# Reading an antibody interface with a DUF4258 domain-containing protein

A lysine offers its positive charge from a strand of the target, a DUF4258 domain-containing protein. It shares the site with hydrophobic strand residues, helical aromatics and a highly charged loop. The binder is an antibody Fv.

Target: MKDNIYFKVKTPLYKEIRITKEYWDFVKTVKHPNMEGKEKEIIKTLKDPEFIRKSNKDERVYLYYKSTGNRYICVACKHLNGEGFIITTYITDRLKEGEEIWRKSY

Starting design: VH: QVQLVQSGAEVKKPGASVKVSCKASGYTFTDYNIHWVRQAPGQGLEWMGYIDPENGDTKYNEKFRGKATMTSDTSASTAYMELSSLRSDDTAVYYCARDNGYDPELAYWGQGTTVTVSS VL: DIVMTQSPSTLSASVGDRVTITCKASQDISFLLAWYQQKPGKAPKLLISDIDRLRSGVPSRFSGSGSGTEFTLTISSLQPDDFATYFCQQAYGLPTTFGQGTKLEIK

All structures and binding outcomes here are computed, and none has been tested by experiment. Numbering is sequential along each chain. Binder residues carry VH or VL, while unprefixed residues belong to the target. Each candidate is compared with its parent, the best design so far.

## 1. VH Y102V

Does VH Y102V sacrifice predicted binding strength?

Result: Yes, predicted strength is sacrificed.

In CDR-H3, the tyrosine hydrogen-bonds to S55 and E97, makes a backbone hydrogen bond with K31, and nestles against residues including K57, V61 and I87. Valine is probably too short to replace it, though the candidate cannot be placed reliably. The parent stays.

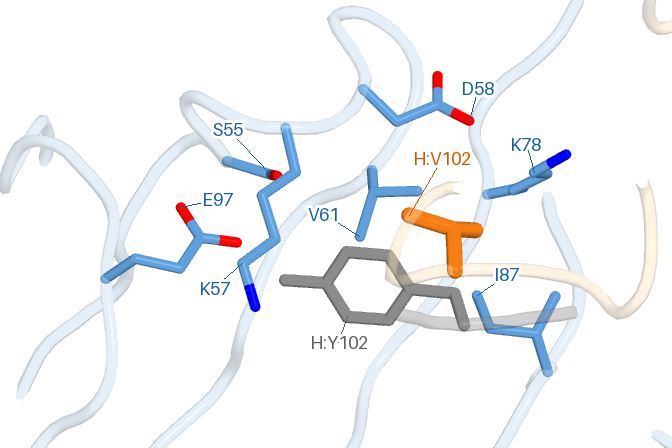
VH Y102V is overlaid on the parent's pose, with the old side chain gray, the new one orange, and target residues including S55, V61, I87 and E97 blue. Dashes in these pictures mark polar contacts in a single prediction; the text follows the consensus of the predictions, so the two can differ.

## 2. VL D50K

In which direction does VL D50K push binding?

Result: Downward, the model predicts.

This CDR-L2 aspartate forms a salt bridge with K78, the strand lysine, despite lying near the acidic D58. The candidate's pose is uncertain, but reversing the charge plausibly turns attraction to K78 into repulsion. Aspartate remains.

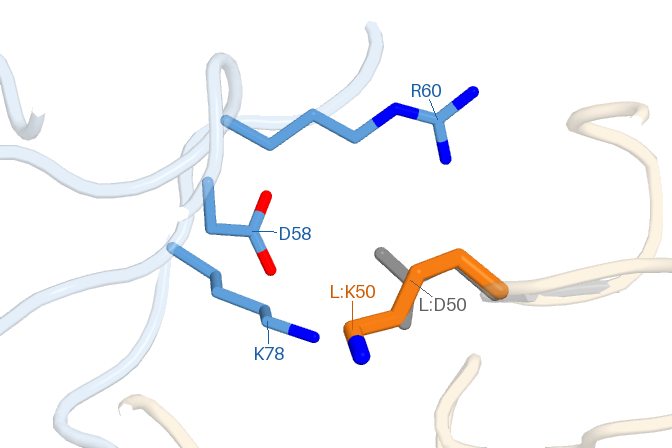
VL D50K is overlaid on the parent's pose beside D58, R60 and K78.

## 3. VH E105Y

Does VH E105Y bring about stronger binding than the parent's?

Result: No, computed binding weakens.

The CDR-H3 glutamate sits near D58, so removing its charge might seem helpful. However, the tyrosine candidate has no dependable pose, and the parent's contacts do not explain the loss. Glutamate is kept.

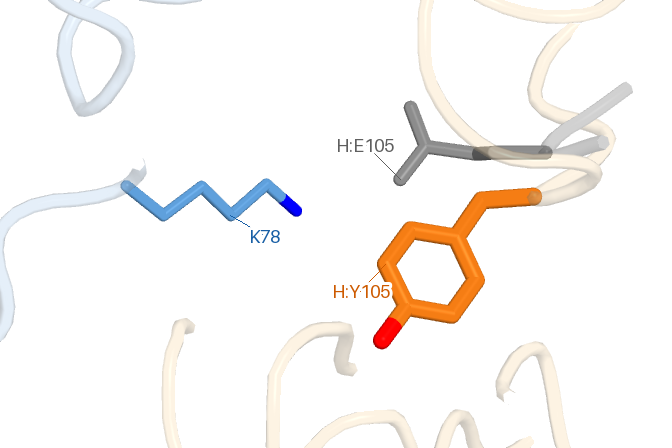
VH E105Y is shown with K78.

## 4. VL D50E

What is the expected outcome of VL D50E relative to the parent?

Result: Binding is predicted to be impaired.

Glutamate keeps the charge that pairs with K78 but adds a methylene group. The salt bridge may need aspartate's shorter reach, although the new geometry is unresolved. The parent stands.

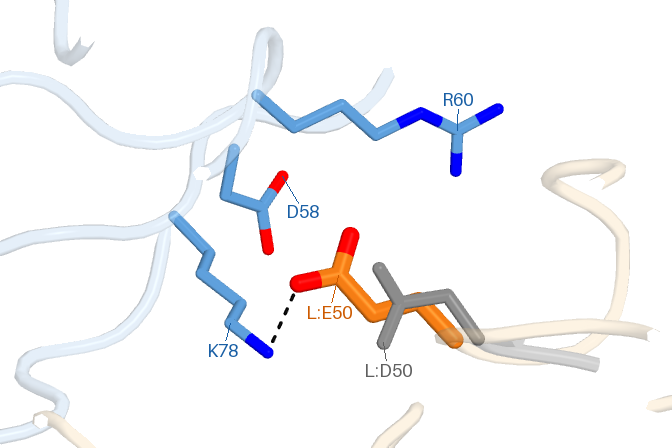
VL D50E appears with D58, R60 and K78.

## 5. VL D50Q

Any binding penalty from VL D50Q?

Result: Yes, a predicted penalty.

Neutral glutamine cannot form a salt bridge with K78, and again no trustworthy pose emerges. Together, the mutations here suggest that both charge and length matter, and aspartate stays.

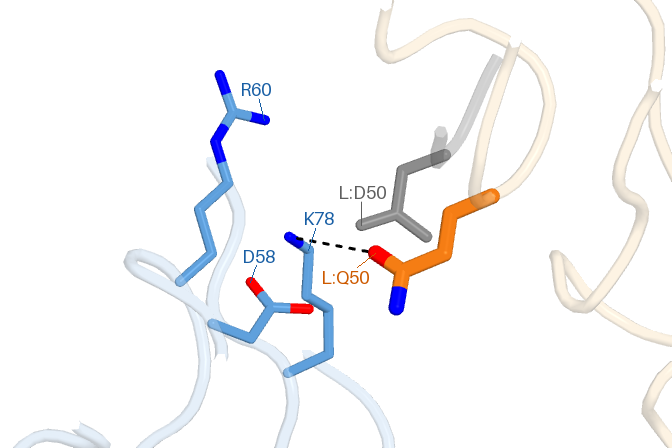
VL D50Q is drawn with D58, R60 and K78.

## 6. VL G93L

Is VL G93L a gain or a loss for binding?

Result: A large gain, by prediction.

Glycine in CDR-L3 only grazes F26. Leucine rests against E22, Y23 and F26, probably filling empty space along the target's helix with nonpolar surface. Elsewhere, VL R53 gains packing and a salt bridge with E59. This candidate becomes the parent.

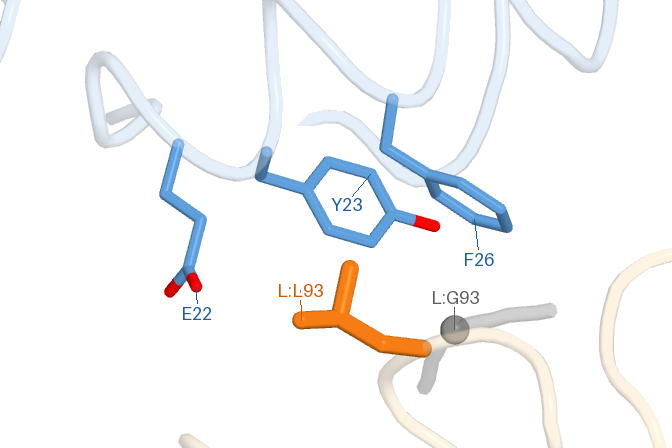
VL G93L is shown with E22, Y23 and F26.

## 7. VL F31N

Does VL F31N sacrifice binding strength?

Result: No, modelled strength is roughly preserved.

The CDR-L1 phenylalanine lies against L80 and F85, whereas asparagine merely brushes L80. That packing apparently adds little, so a visible contact need not be an important one. With no clear gain, phenylalanine is retained.

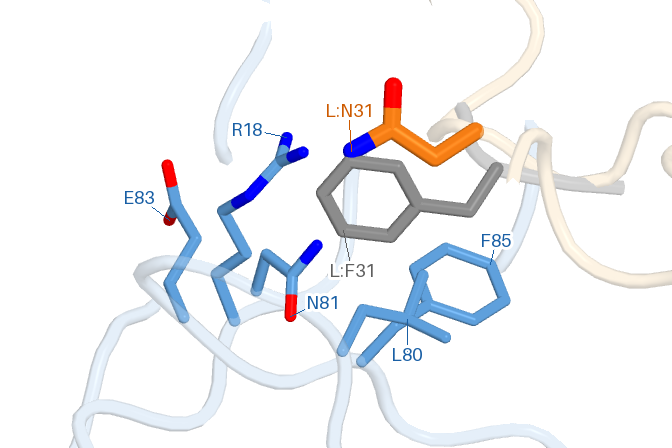
VL F31N appears with R18, L80, N81, E83 and F85.

## 8. VL Y92R

In which direction does VL Y92R push binding?

Result: Sharply downward in the prediction.

This CDR-L3 tyrosine leans on Y23 and hydrogen-bonds to T20. Arginine still meets Y23 but loses the hydrogen bond, a likely reason for the drop. The parent is unchanged.

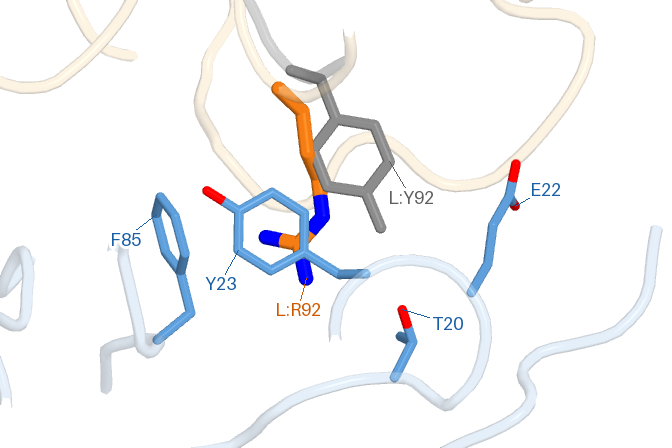
VL Y92R is drawn with T20, E22, Y23 and F85.

## 9. VH Y102Q

Does VH Y102Q bring about stronger binding than the parent's?

Result: No, predicted binding weakens greatly.

Glutamine can form hydrogen bonds, but it lacks the broad ring that tyrosine sets against V61, L63, A76 and I87. Polarity alone seems insufficient, though the candidate's placement is too uncertain to read contacts from. Tyrosine stays.

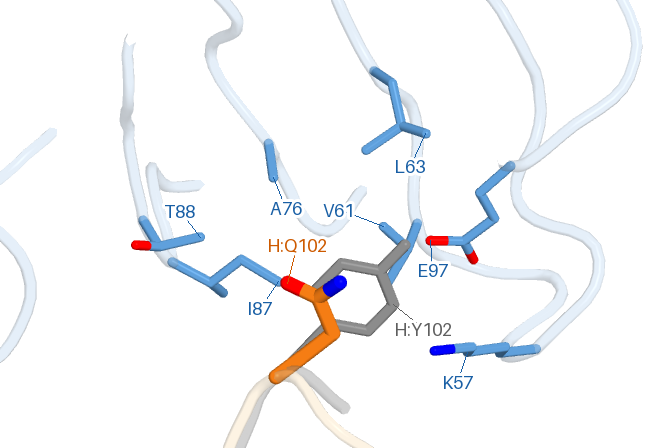
VH Y102Q is shown with residues including V61, L63, A76, I87 and E97.

## 10. VL R53D

How is VL R53D expected to compare with the parent?

Result: Binding is expected to be impaired.

The CDR-L2 arginine forms salt bridges with D58 and E59 while tolerating nearby R60. Aspartate pairs with R60 instead. Like-charge contacts with D58 ease elsewhere and VH D31 gains packing against K57, but VL D50 loses a backbone hydrogen bond with R60. Engaging the loop's acids appears to be worth more, and arginine remains.

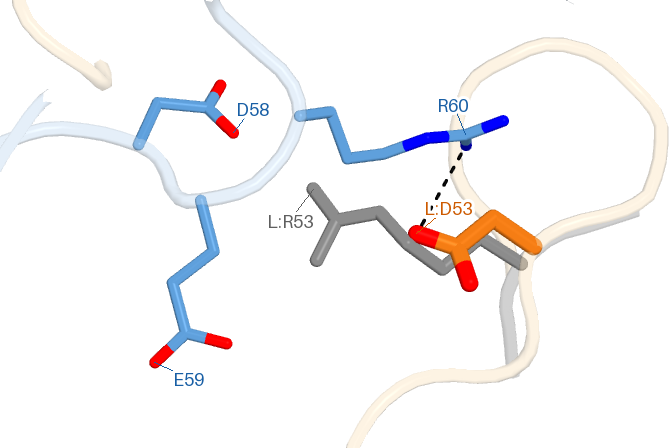
VL R53D appears with D58, E59 and R60.

## 11. VL L32F

Any binding penalty from VL L32F?

Result: None; the model predicts a bonus.

Leucine in CDR-L1 touches K78, F85 and I87. Phenylalanine keeps F85 and I87 and exchanges K78 for Y23, so its ring may better suit these aromatic surroundings. Elsewhere, VH D31 gains packing against K57, VH D103 and VL D50 no longer crowd D58 with negative charge, and VL D50 loses its backbone hydrogen bond with R60. The mutation joins VL G93L in the parent.

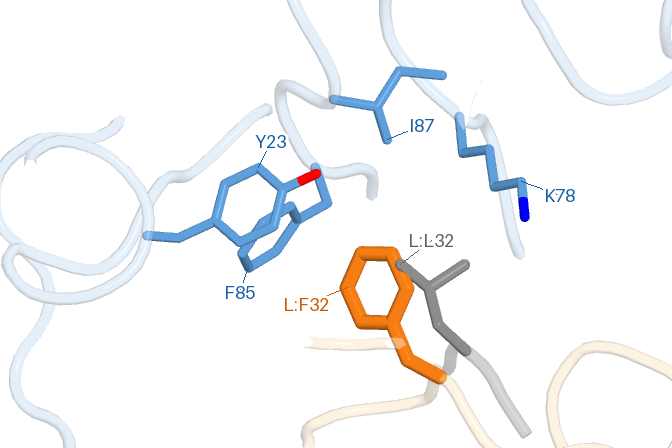
VL L32F is drawn with Y23, K78, F85 and I87.

## 12. VH Y102V

On the current parent, is VH Y102V a gain or a loss?

Result: A large predicted loss.

This time the contacts can be read. Valine still touches V61 and I87 but loses the hydrogen bonds with K31, S55 and E97 and the packing along S55, K57 and D58. VH D31 also releases K57. A small hydrophobic contact seems inadequate, and the parent stands.

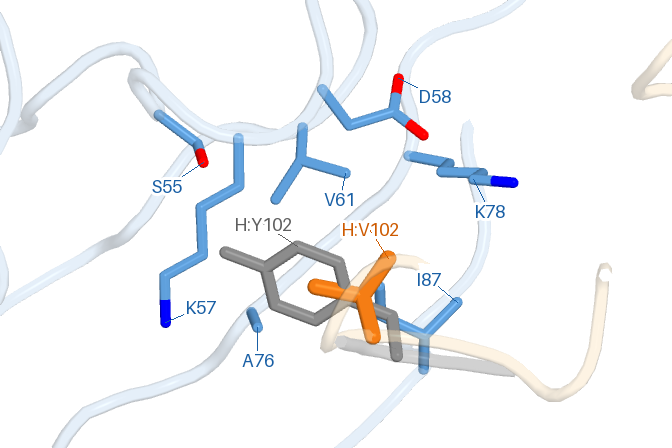
VH Y102V is shown with residues including S55, K57, V61 and I87.

## 13. VH Y102H

Does VH Y102H sacrifice binding strength?

Result: Yes, much of the computed strength.

Histidine preserves the K31 and E97 hydrogen bonds and the contact with V61 and I87. It gives up S55, K57 and D58, while VH D31 loses packing against K57. Tyrosine stays, its longer reach apparently mattering beyond aromaticity alone.

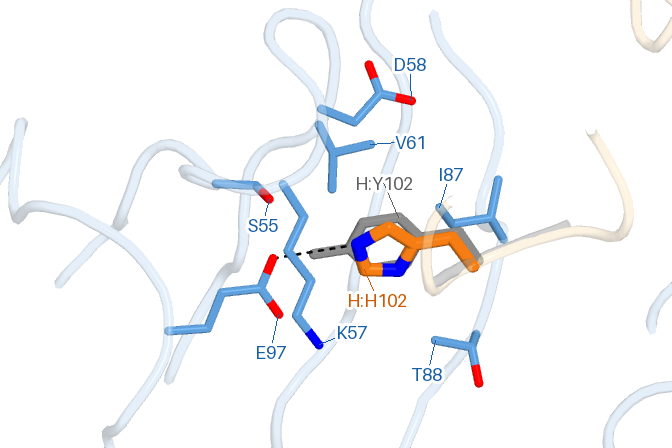
VH Y102H appears with residues including S55, V61, I87 and E97.

## 14. VL L93G

In which direction does VL L93G push binding?

Result: Steeply downward, as modelled.

Returning to glycine removes leucine's packing against E22 and F26, leaving only a faint touch on F26. VH N100 also loses a hydrogen bond to D58. The reversal supports the value of filling this space, and leucine is kept.

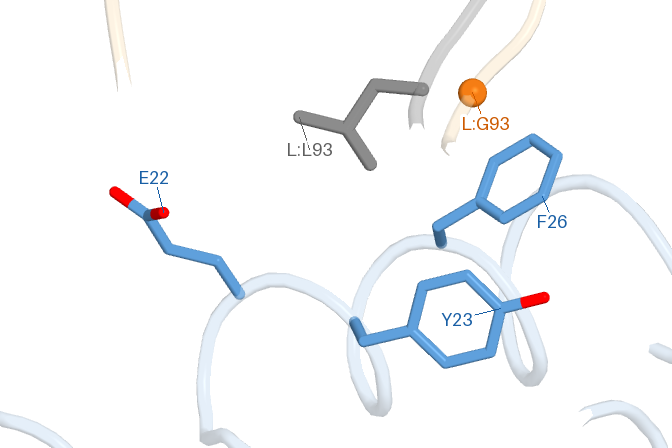
VL L93G is drawn with E22, Y23 and F26.

## 15. VH Y102A

Does VH Y102A bring about stronger binding than the parent's?

Result: No, predicted binding is far weaker.

Alanine removes both the ring that meets V61 and I87 and the hydroxyl available for hydrogen bonding. No reliable pose is found, but the outcome fits an anchoring role for tyrosine, which remains.

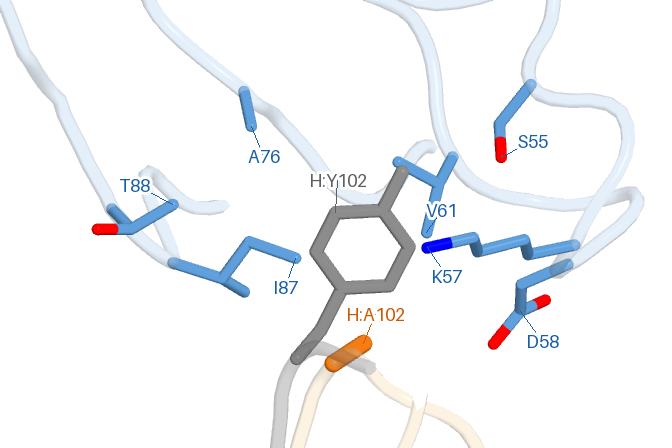
VH Y102A is shown with residues including S55, K57, V61 and I87.

## 16. VL Y92W

What is the expected outcome of VL Y92W relative to the parent?

Result: Binding is predicted to be severely impaired.

Tryptophan maintains contact with Y23 but lacks tyrosine's hydrogen bond to T20, and VH D31 loses packing against K57. A larger ring seemingly cannot substitute for a well-placed hydroxyl. The parent stays.

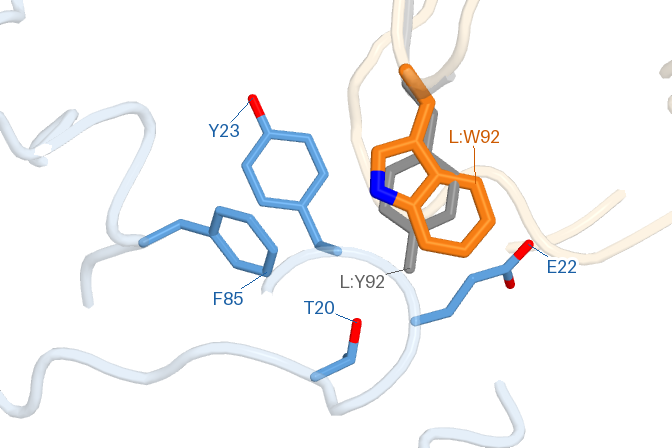
VL Y92W appears with T20, E22, Y23 and F85.

## 17. VL Y92K

Any binding penalty from VL Y92K?

Result: Yes, a heavy computed penalty.

Lysine keeps Y23 and adds a salt bridge with E22, yet it too loses T20. Contacts also disappear between VL F32 and F85, VL L93 and E22, and VH N100 and D58. The new charge pair apparently cannot repay these losses, so tyrosine is retained.

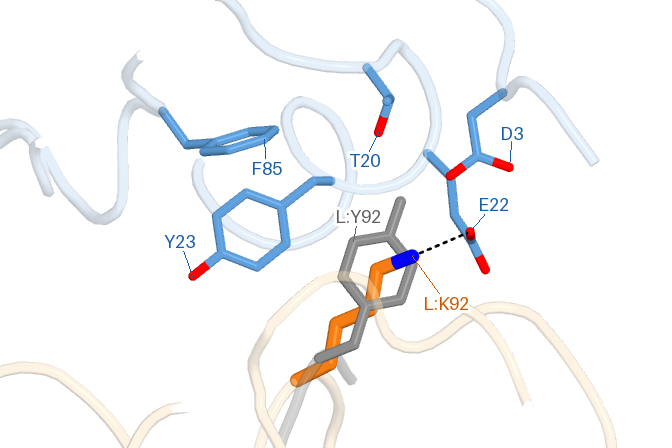
VL Y92K is drawn with D3, T20, E22, Y23 and F85.

## 18. VL S30D

Is VL S30D a gain or a loss for binding?

Result: A predicted gain.

In the parent, this CDR-L1 serine hydrogen-bonds to R18. Aspartate turns that contact into a salt bridge and also rests against F85. A negative charge probably suits the arginine better than a neutral hydroxyl does. The mutation is carried forward.

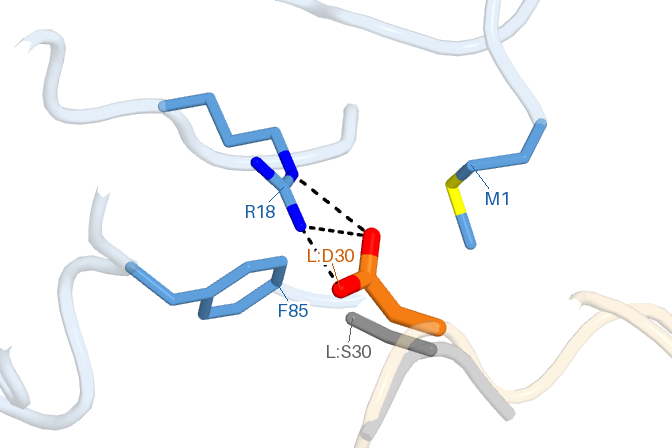
VL S30D is shown with M1, R18 and F85.

## What the target wants from a binder

The best design overall carries VL S30D+L32F+G93L. It has a confidently modelled interface and is predicted to bind far better than the start.

Final design: VH: QVQLVQSGAEVKKPGASVKVSCKASGYTFTDYNIHWVRQAPGQGLEWMGYIDPENGDTKYNEKFRGKATMTSDTSASTAYMELSSLRSDDTAVYYCARDNGYDPELAYWGQGTTVTVSS VL: DIVMTQSPSTLSASVGDRVTITCKASQDIDFFLAWYQQKPGKAPKLLISDIDRLRSGVPSRFSGSGSGTEFTLTISSLQPDDFATYFCQQAYLLPTTFGQGTKLEIK

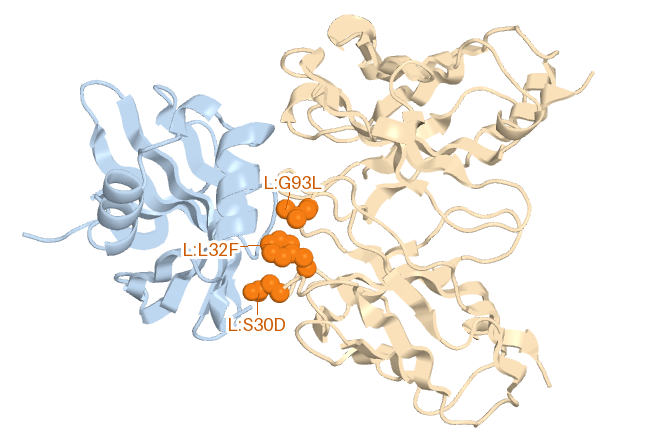
The whole final complex shows the target pale blue, the binder pale orange, and side chains that differ from the start as orange spheres.

The predictions favor tyrosine at VH 102, where it combines packing against V61, I87 and the charged loop with hydrogen bonds to S55 and E97. They also favor tyrosine at VL 92, linking Y23 and T20. Every replacement tried at either position lowers predicted binding, even the aromatic ones.

Hydrophobic bulk is favored where it fits: leucine at VL 93 against E22 and F26, and phenylalanine at VL 32 among Y23, F85 and I87. VL 31 appears less demanding, since it tolerates asparagine.

The favored charges each have a partner. VL D30 pairs with R18, VL D50 with K78 and R60, VL R53 with E59, and VH E105 with R60 in the final model. VH D103 also pairs with K78, although no candidate tests it.

The predictions argue against reversing the CDR-L2 charges, lengthening VL D50, leaving glycine at VL 93, or trading the hydrogen bond of VL Y92 for a larger ring or a new salt bridge.